An arginine juts from a helix of the target, a HEPN domain-containing protein, placing a positive charge beside a long, mostly nonpolar surface of alanines and leucines. A 69-residue minibinder with three helices was modelled against this site.

Target sequence: MKESEDAFAHGHLGNSVNRSYYAMFTAARALLALKEKDSSKHSGVIALFNQYIVKVGLLPREFSKFLRDAKRLRENSDYGDFVEITKEDAQVQLEDAKKFVEEAGKTLQKMIENPQ

Starting binder sequence: SRRAEAELDRFKSLADRSYNGDDPRPAERLLDALEAYLEAAEEALREGRPLTPEEYDRLVEEVRRRAEQ

Predicted starting complex, target first:
Amino acid sequence: MKESEDAFAHGHLGNSVNRSYYAMFTAARALLALKEKDSSKHSGVIALFNQYIVKVGLLPREFSKFLRDAKRLRENSDYGDFVEITKEDAQVQLEDAKKFVEEAGKTLQKMIENPQ
Amino acid sequence: SRRAEAELDRFKSLADRSYNGDDPRPAERLLDALEAYLEAAEEALREGRPLTPEEYDRLVEEVRRRAEQ
């Protein structure tokens, strides 16, 4: 009984982690578009985000970590190597994603004022 | 998984349309819509009721709709 509910919950926890990553990745690409930067690869987007957003001081270093950690957790979920995604993991990723998107909005305003 | 890749492609499409030359308003709308999306996802997780695929699809479509206005 409990095991089938846990398996169901773990499937949805994986989806939650993916959703958090998608939101952060999408927000990062939106900011990079204003820098006229893009990549067809996730690792390329993350590297550009670090180079053109974080290293120039538009967002703190922790946001590159948010993206890298979320990508790693998503990859574990997608490849079936993952033993367990906990509710705590999913909660942390959602909190990171909410902070990321909120701060990305503030950063967008800074970029509008300083378009270089 | 195939579904996860399809969902990522939808978000990629939104990001591709979030900037239109010198107009940042699509990016602003996209980021606002993503905040609402994440609040709904957090509420569902906190209540022990993860979003169903249908609820997720509706929220992503709402993000798209807001970003296109």
């Amino acid at each position: 009984m409990k095991e089938s509910e846990d398996a169901f919950a773990h499937g949805h926890l994986g989806n939650s982690v993916n959703r958090s990553y998608y939101a952060m990745f999408t927000a990062a690409r939106a900011l990079l578009a204003l820098k006229e930067k893009d990549s067809s690869k996730h690792s390329g987007v993350i590297a550009l985000f670090n180079q053109y957003i974080v290293k120039v001081g538009l967002l703190p270093r922790e946001f590159s970590k948010f993206l890298r950690d979320a990508k790693r957790l998503r990859e574990n979920s997608d490849y079936g190597d993952f033993v367990e995604i906990t509710k705590e993991d999913a909660q942390v990723q959602l909190e990171d994603a909410k902070k990321f998107v909120e701060e990305a909005g503030k950063t967008l305003q800074k970029m509008i004022e300083n378009p270089q | 998984s195939r579904r996860a890749e399809a969902e990522l492609d939808r978000f990629k499409s939104l990001a591709d349309r979030s900037y239109n030359g010198d107009d940042p308003r699509p990016a602003e709308r996209l980021l606002d819509a993503l905040e609402a999306y994440l609040e709904a996802a957090e509420e569902a997780l906190r209540e022990g009721r993860p979003l169903t695929p249908e609820e997720y699809d509706r929220l992503v479509e709402e993000v798209r709709r807001r970003a296109e206005q």

All structures and binding changes here were predicted by computation, and none was observed in an experiment.

At the start, the binder's first helix lay along target Tyr22, Thr26 and Arg29. Its second helix set a row of leucines on the nonpolar surface, and its third reached the arginine, target Arg19. Each trial edited the running best, and swaps were carried forward only when the variant improved on it.

## Trial 1: positions 5, 12 and 38

In comparison to the starting design, the binder carrying isoleucine in place of Glu5, phenylalanine in place of Lys12 and tryptophan in place of Leu38 showed a loss of predicted affinity. Binder Leu38 had nestled among target Ala23, Ala97, Lys98 and Val101. Tryptophan may have been too bulky there, but the variant could not be placed reliably, and the other swaps may have contributed.

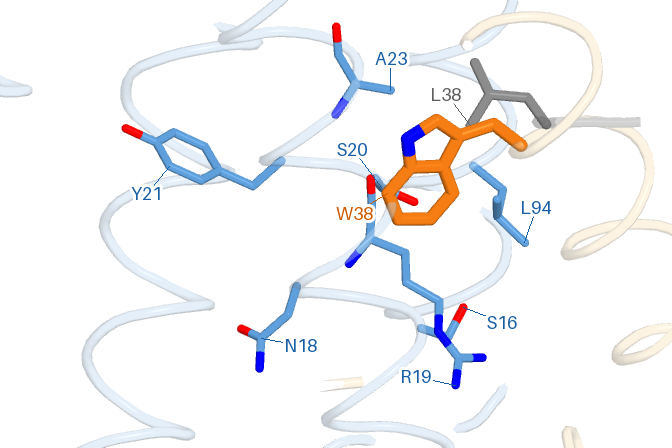
Tryptophan (orange) in place of binder Leu38 (gray), overlaid on the earlier pose near target Arg19, Ala23 and Leu94 (blue). Each close-up shows one of several predicted models, with close polar atoms joined by dashes; a bond that most other predictions lack is treated as absent in the text.

## Trial 2: position 37

Edited to carry aspartate in place of Tyr37, the binder was predicted to bind less strongly. The tyrosine, on the second helix, had rested against target Arg19. No dependable structure emerged, but a short acid apparently could not replace the broad ring, even beside a positive charge.

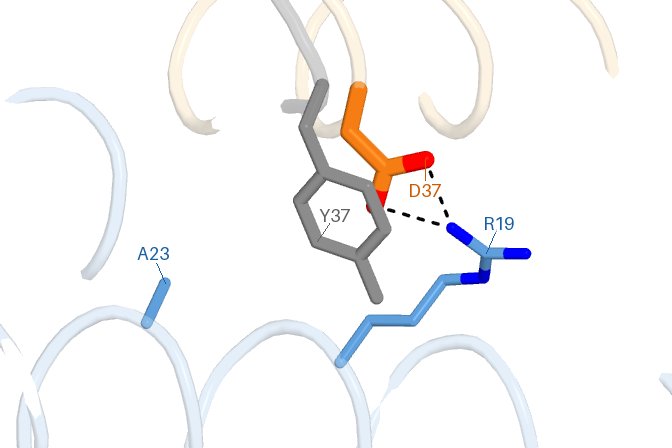
Aspartate in place of binder Tyr37, with target Arg19 and Ala23.

## Trial 3: position 1

Bearing tryptophan in place of Ser1, the binder bound with about unchanged predicted strength. The terminal serine had only grazed target Asp78, whereas tryptophan lay against target Asn18 and Tyr22. Binder Ala4 and Glu7 lost their contacts with that tyrosine, so gains and losses may have cancelled.

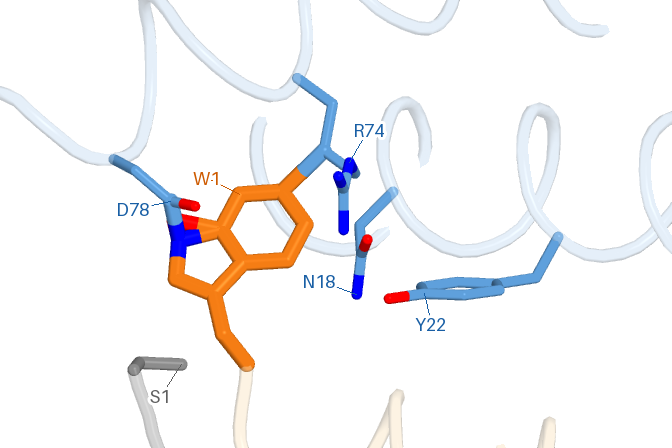
Tryptophan in place of binder Ser1, with target Asn18, Tyr22 and Asp78.

## Trial 4: positions 38 and 56

Compared with the running best, the binder carrying glutamate in place of Leu38 and arginine in place of Tyr56 showed a large loss of predicted affinity. Its placement was uncertain, but both swaps were chemically suspect. One would put a charge in a largely nonpolar hollow, and the other would set a positive charge against target Arg19, where the third helix's tyrosine had lain.

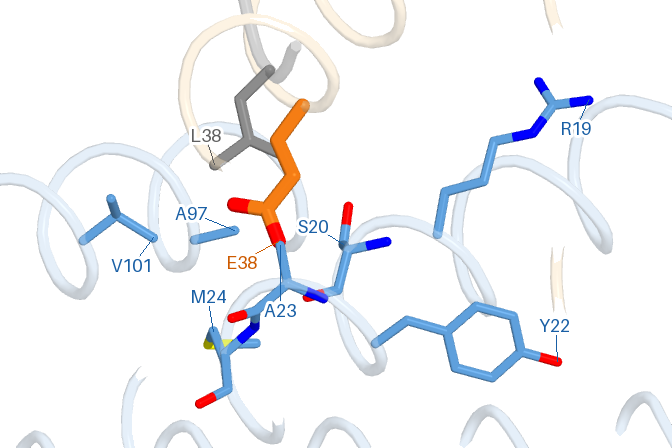
Glutamate in place of binder Leu38, overlaid on the earlier pose near target Ala23, Ala97 and Val101.

## Trial 5: positions 24 and 37

Once given valine in place of Pro24 and phenylalanine in place of Tyr37, the binder was expected to bind less strongly. The proline had begun the second helix, touching target Ile112, and the tyrosine had met target Arg19. Proline's rigidity or tyrosine's hydroxyl may have mattered, but without a trustworthy structure the cause stayed open.

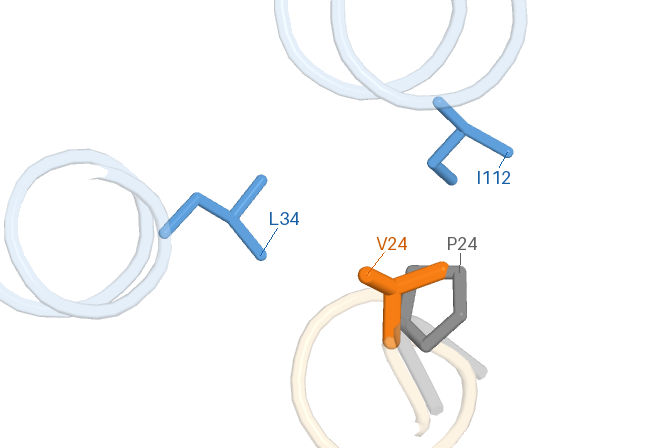
Valine in place of binder Pro24, with target Leu34 and Ile112.

## Trial 6: positions 12, 15 and 50

With tyrosine in place of Lys12, aspartate in place of Ala15 and leucine in place of Pro50, the binder kept about the same computed affinity. The tyrosine, like the lysine, hydrogen-bonded to target Arg29, and it added packing against target Tyr22 and Phe25. Position 15 traded target Arg29 for Thr26, and the loop leucine reached target Leu13 as well as His12. Hydrogen bonds lost at binder Ala4 and Leu51 may have offset these additions.

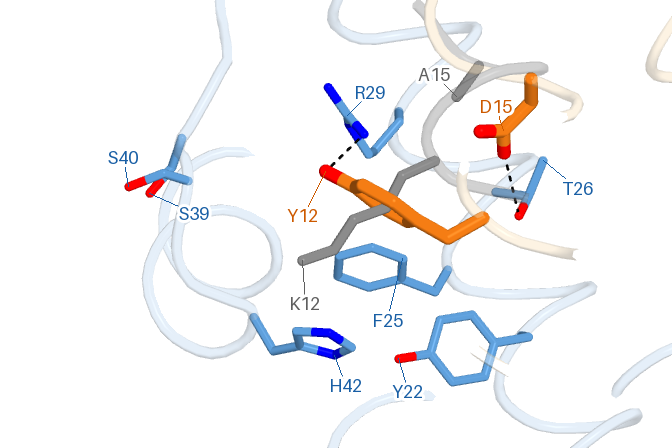
Tyrosine in place of binder Lys12 and aspartate in place of Ala15, with target Tyr22, Phe25, Thr26 and Arg29.

## Trial 7: positions 31, 34 and 46

Relative to the running best, the binder carrying arginine in place of Leu31, asparagine in place of Leu34 and aspartate in place of Arg46 lost predicted affinity. Binder Leu31 had covered target Ala27, Ala104 and Leu108, and binder Leu34 had covered target Ala23, Thr26 and Val101, while position 46 hardly reached the target. Polar side chains probably suited this greasy stretch poorly, though no reliable complex was obtained.

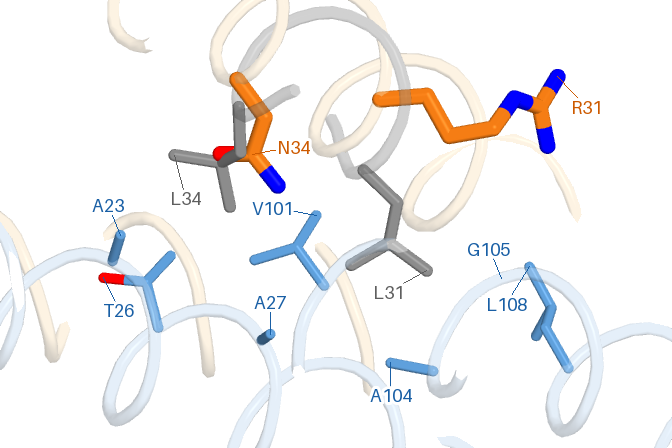
Asparagine in place of binder Leu34 and arginine in place of Leu31, overlaid on the earlier pose near target Thr26, Ala27, Val101 and Leu108.

## Trial 8: position 45

Edited to carry phenylalanine in place of Leu45, the binder was predicted to bind far more strongly. Near the end of the second helix, leucine had touched target Lys87, Ala90, Gln91 and Leu94. The ring kept those neighbours and also reached target Leu13, although a backbone hydrogen bond to target Lys87 disappeared. This lone swap probably filled the pocket between target helices more completely, and the variant became the running best.

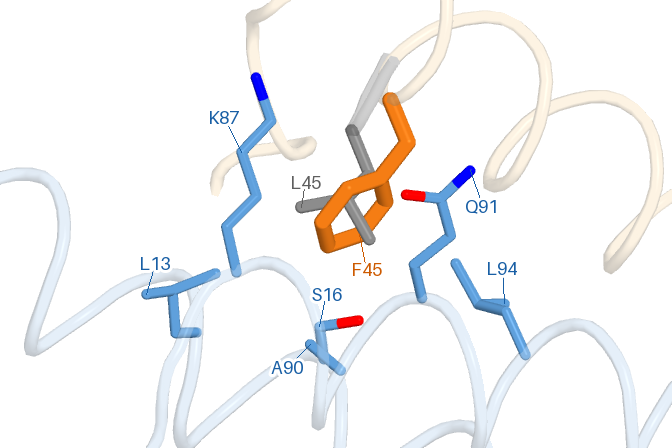
Phenylalanine in place of binder Leu45, with target Leu13, Lys87, Ala90, Gln91 and Leu94.

## Trial 9: positions 53 and 56

Bearing aspartate in place of Pro53 and methionine in place of Tyr56, the binder bound less strongly in the prediction. Position 53 exchanged packing against target His12 and Asn15 for a salt bridge to target Arg19. Methionine still touched that arginine but lacked the tyrosine's hydrogen bond and packing with target Ser16, losses that may have outweighed the new bridge.

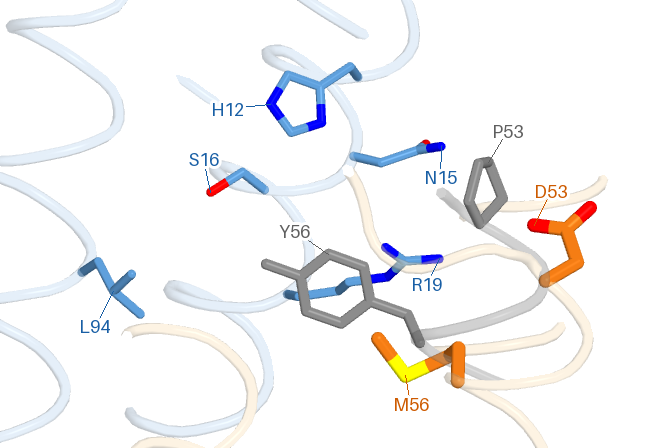
Methionine in place of binder Tyr56 and aspartate in place of Pro53, with target His12, Asn15, Ser16 and Arg19.

## Trial 10: positions 11 and 28

In comparison to the running best, the binder carrying threonine in place of Phe11 and methionine in place of Glu28 gained predicted affinity. Threonine kept contact with target Thr26 but not Tyr22, and methionine stayed on target Leu108 without glutamate's hydrogen bond to target Gln109. The benefit may have been indirect, since binder Lys12 now paired with target Asp38 and binder Tyr37 returned to target Arg19. Both swaps were carried forward.

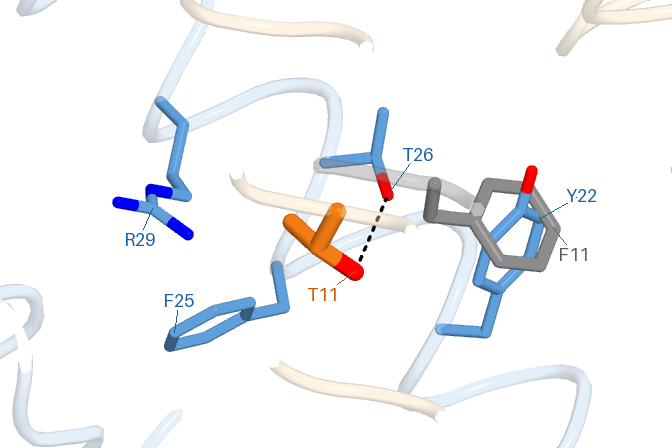
Threonine in place of binder Phe11, with target Tyr22 and Thr26.

## Trial 11: positions 8, 21 and 53

Once given alanine in place of Leu8, proline in place of Gly21 and aspartate in place of Pro53, the binder was expected to bind more strongly. Position 8 moved from target Phe25 and His42 to Tyr22, and proline settled against target Glu36, perhaps stiffening its loop. Aspartate again bridged to target Arg19, this time with binder Tyr56 intact, while binder Asp16 paired with target Arg29. No single swap could be credited, and all three were kept.

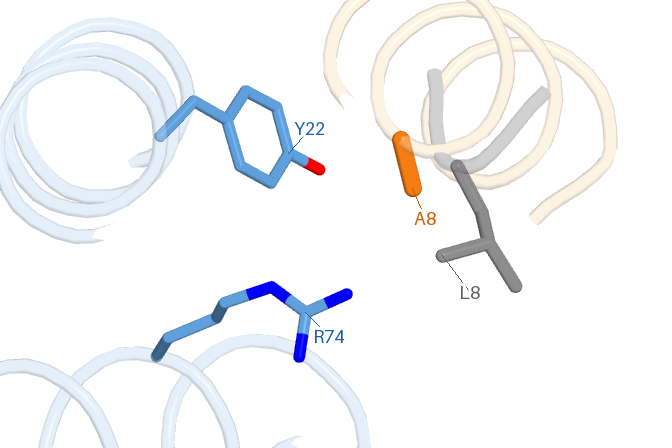
Alanine in place of binder Leu8, with the old binder overlaid on the new pose near target Tyr22 and Arg74.

## Trial 12: positions 7 and 28

With aspartate in place of Glu7 and alanine in place of Met28, the binder bound more strongly as modelled. The shorter acid preserved the salt bridge to target Arg19 and the contact with target Tyr22, whereas alanine gave up most of methionine's packing against target Leu108 and Ile112. Binder Asp53 gained a hydrogen bond to target Asn15, but the contacts explained little otherwise. Both swaps entered the running best.

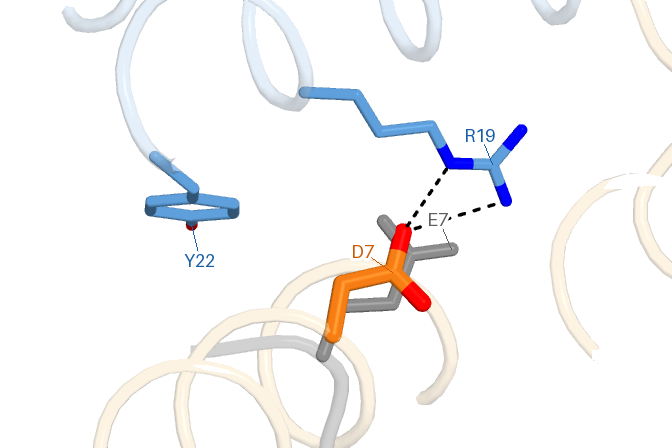
Aspartate in place of binder Glu7, with target Arg19 and Tyr22.

## Trial 13: positions 14 and 27

Compared with the running best, the binder carrying tyrosine in place of Leu14 and leucine in place of Ala27 showed a large drop in predicted affinity. Position 14 remained marginal. Binder Ala27 had sat against target Ala30, and leucine additionally reached target Leu34 and Leu108, but the binder shifted and its Asp7 lost the bridge to target Arg19. The larger side chain may have acted as a wedge.

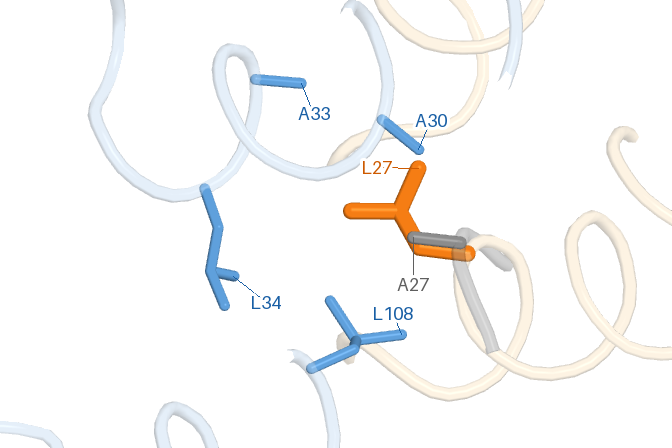
Leucine in place of binder Ala27, with target Ala30, Leu34 and Leu108.

## Trial 14: positions 4, 45 and 56

Edited to carry isoleucine in place of Ala4, isoleucine in place of Phe45 and glutamate in place of Tyr56, the binder was predicted to bind far less strongly. Binder Ile45 touched only target Ser16, leaving the pocket the ring had filled, a likely cost given trial 8. Binder Ile4 met target Asn18, and the glutamate formed a salt bridge to target Arg19 while binder Asp7 lost its own.

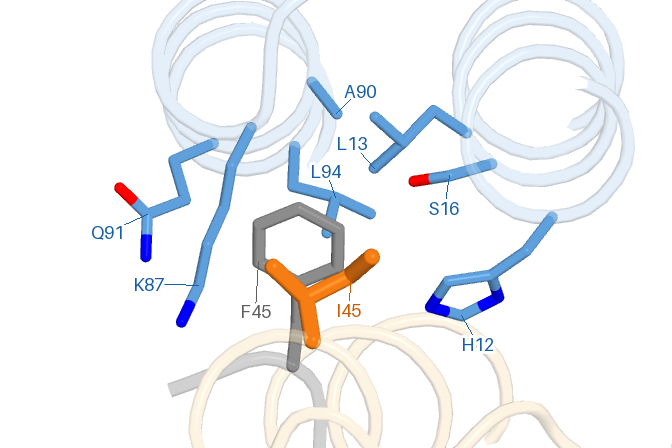
Isoleucine in place of binder Phe45, with target Leu13, Ser16, Ala90 and Leu94.

## Trial 15: positions 4 and 56

Bearing glutamate in place of Ala4 and tryptophan in place of Tyr56, the binder had far weaker computed binding. The alanine had scarcely met the target, whereas glutamate hydrogen-bonded to target His42, and tryptophan remained on target Arg19. Binder Asp7 lost its salt bridge and binder Ala8 left target Tyr22, suggesting that the first helix had been drawn out of position.

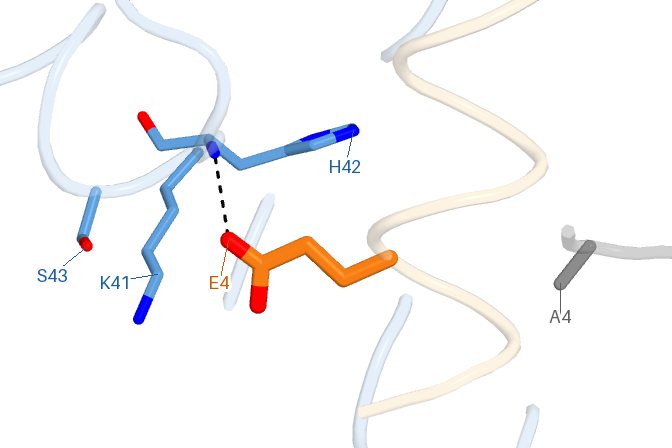
Glutamate in place of binder Ala4, with the old binder overlaid on the new pose near target Lys41, His42 and Ser43.

## Trial 16: positions 31, 38 and 56

Relative to the running best, the binder carrying glutamine in place of Leu31, phenylalanine in place of Leu38 and aspartate in place of Tyr56 showed a steep loss of predicted affinity. It could not be positioned with confidence. Polarity against target Ala27 and Leu108, crowding near target Ala23 and Val101, and removal of the ring on target Arg19 were all plausible causes.

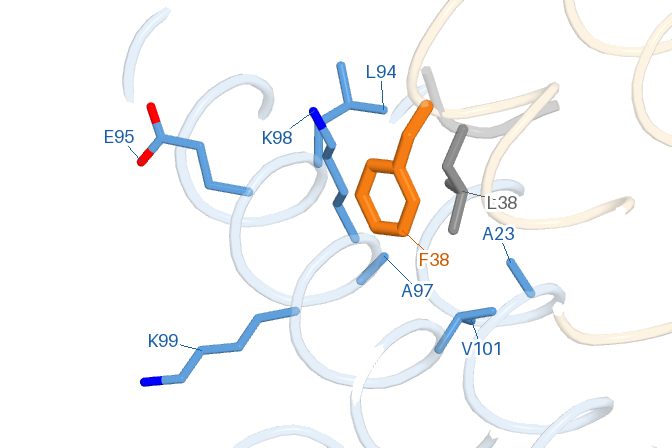
Phenylalanine in place of binder Leu38, overlaid on the earlier pose near target Ala23, Ala97, Lys98 and Val101.

## Trial 17: positions 42 and 56

Once given leucine in place of Glu42 and glutamate in place of Tyr56, the binder was expected to bind far less strongly. Leucine lay against target Leu94 and Glu95, removing a like-charge pairing with the latter but also the salt bridge to target Lys98. The new glutamate bridged to target Arg19, so an added charge pair there again failed to rescue a variant lacking the tyrosine.

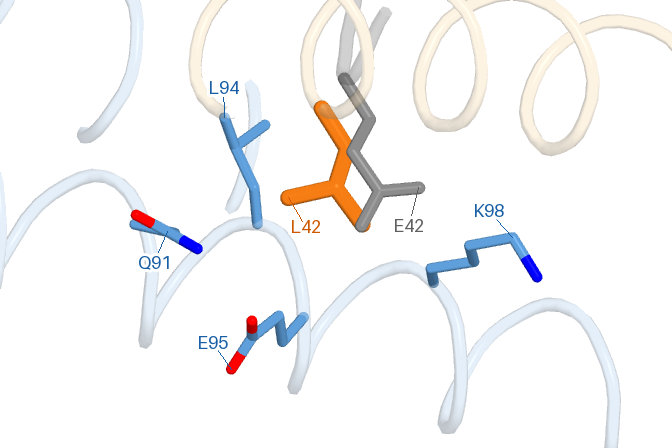
Leucine in place of binder Glu42, with target Leu94, Glu95 and Lys98.

## Trial 18: positions 35 and 42

With aspartate in place of both Glu35 and Glu42, the binder bound far less strongly in the prediction. Position 35 lost its contact with target Glu102, while position 42 kept its bridge to target Lys98. These contacts hardly explained so large a loss. Aspartate favors helices less than glutamate does, so the second helix may have suffered.

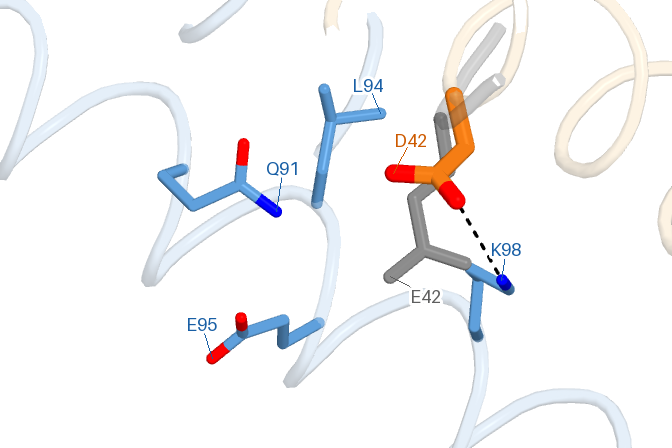
Aspartate in place of binder Glu42, with target Glu95 and Lys98.

## The overall best design

The variant from trial 12 ranked highest, with far stronger predicted binding than the start. It differed by carrying Asp7, Ala8, Thr11, Pro21, Ala28, Phe45 and Asp53.

Final binder sequence: SRRAEADADRTKSLADRSYNPDDPRPAARLLDALEAYLEAAEEAFREGRPLTDEEYDRLVEEVRRRAEQ

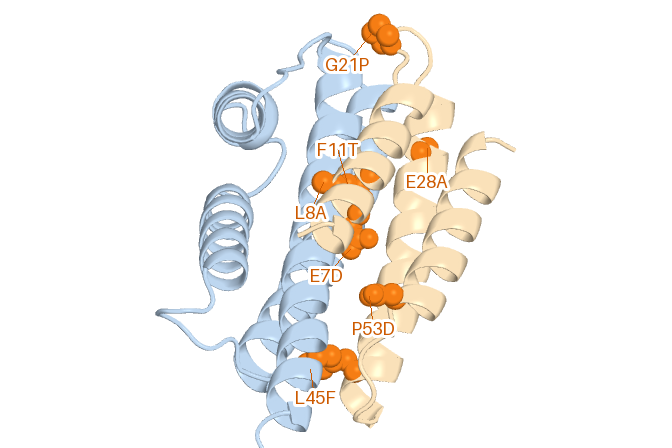
The whole final complex, with the target pale blue, the binder pale orange and side chains that differ from the start as orange spheres.

## What this target wanted

The predictions favored a nonpolar face on the binder's second helix. Phenylalanine at 45, reaching target Leu13 and Leu94, was the only gain traced to a single swap. Leucines at 30, 31, 34 and 38 and a small alanine at 27 completed that face, with glutamates at 35 and 42 alongside. Around target Arg19, the favored arrangement combined binder Asp7 and Asp53 with the ring of binder Tyr56, while binder Asp16 paired with target Arg29.

The predictions disfavored aspartate at binder position 37. They also went against every variant that replaced binder Tyr56, put an aromatic or charged residue at 38, made 31 polar, enlarged 27 or shortened the two glutamates, although those swaps always came in combination.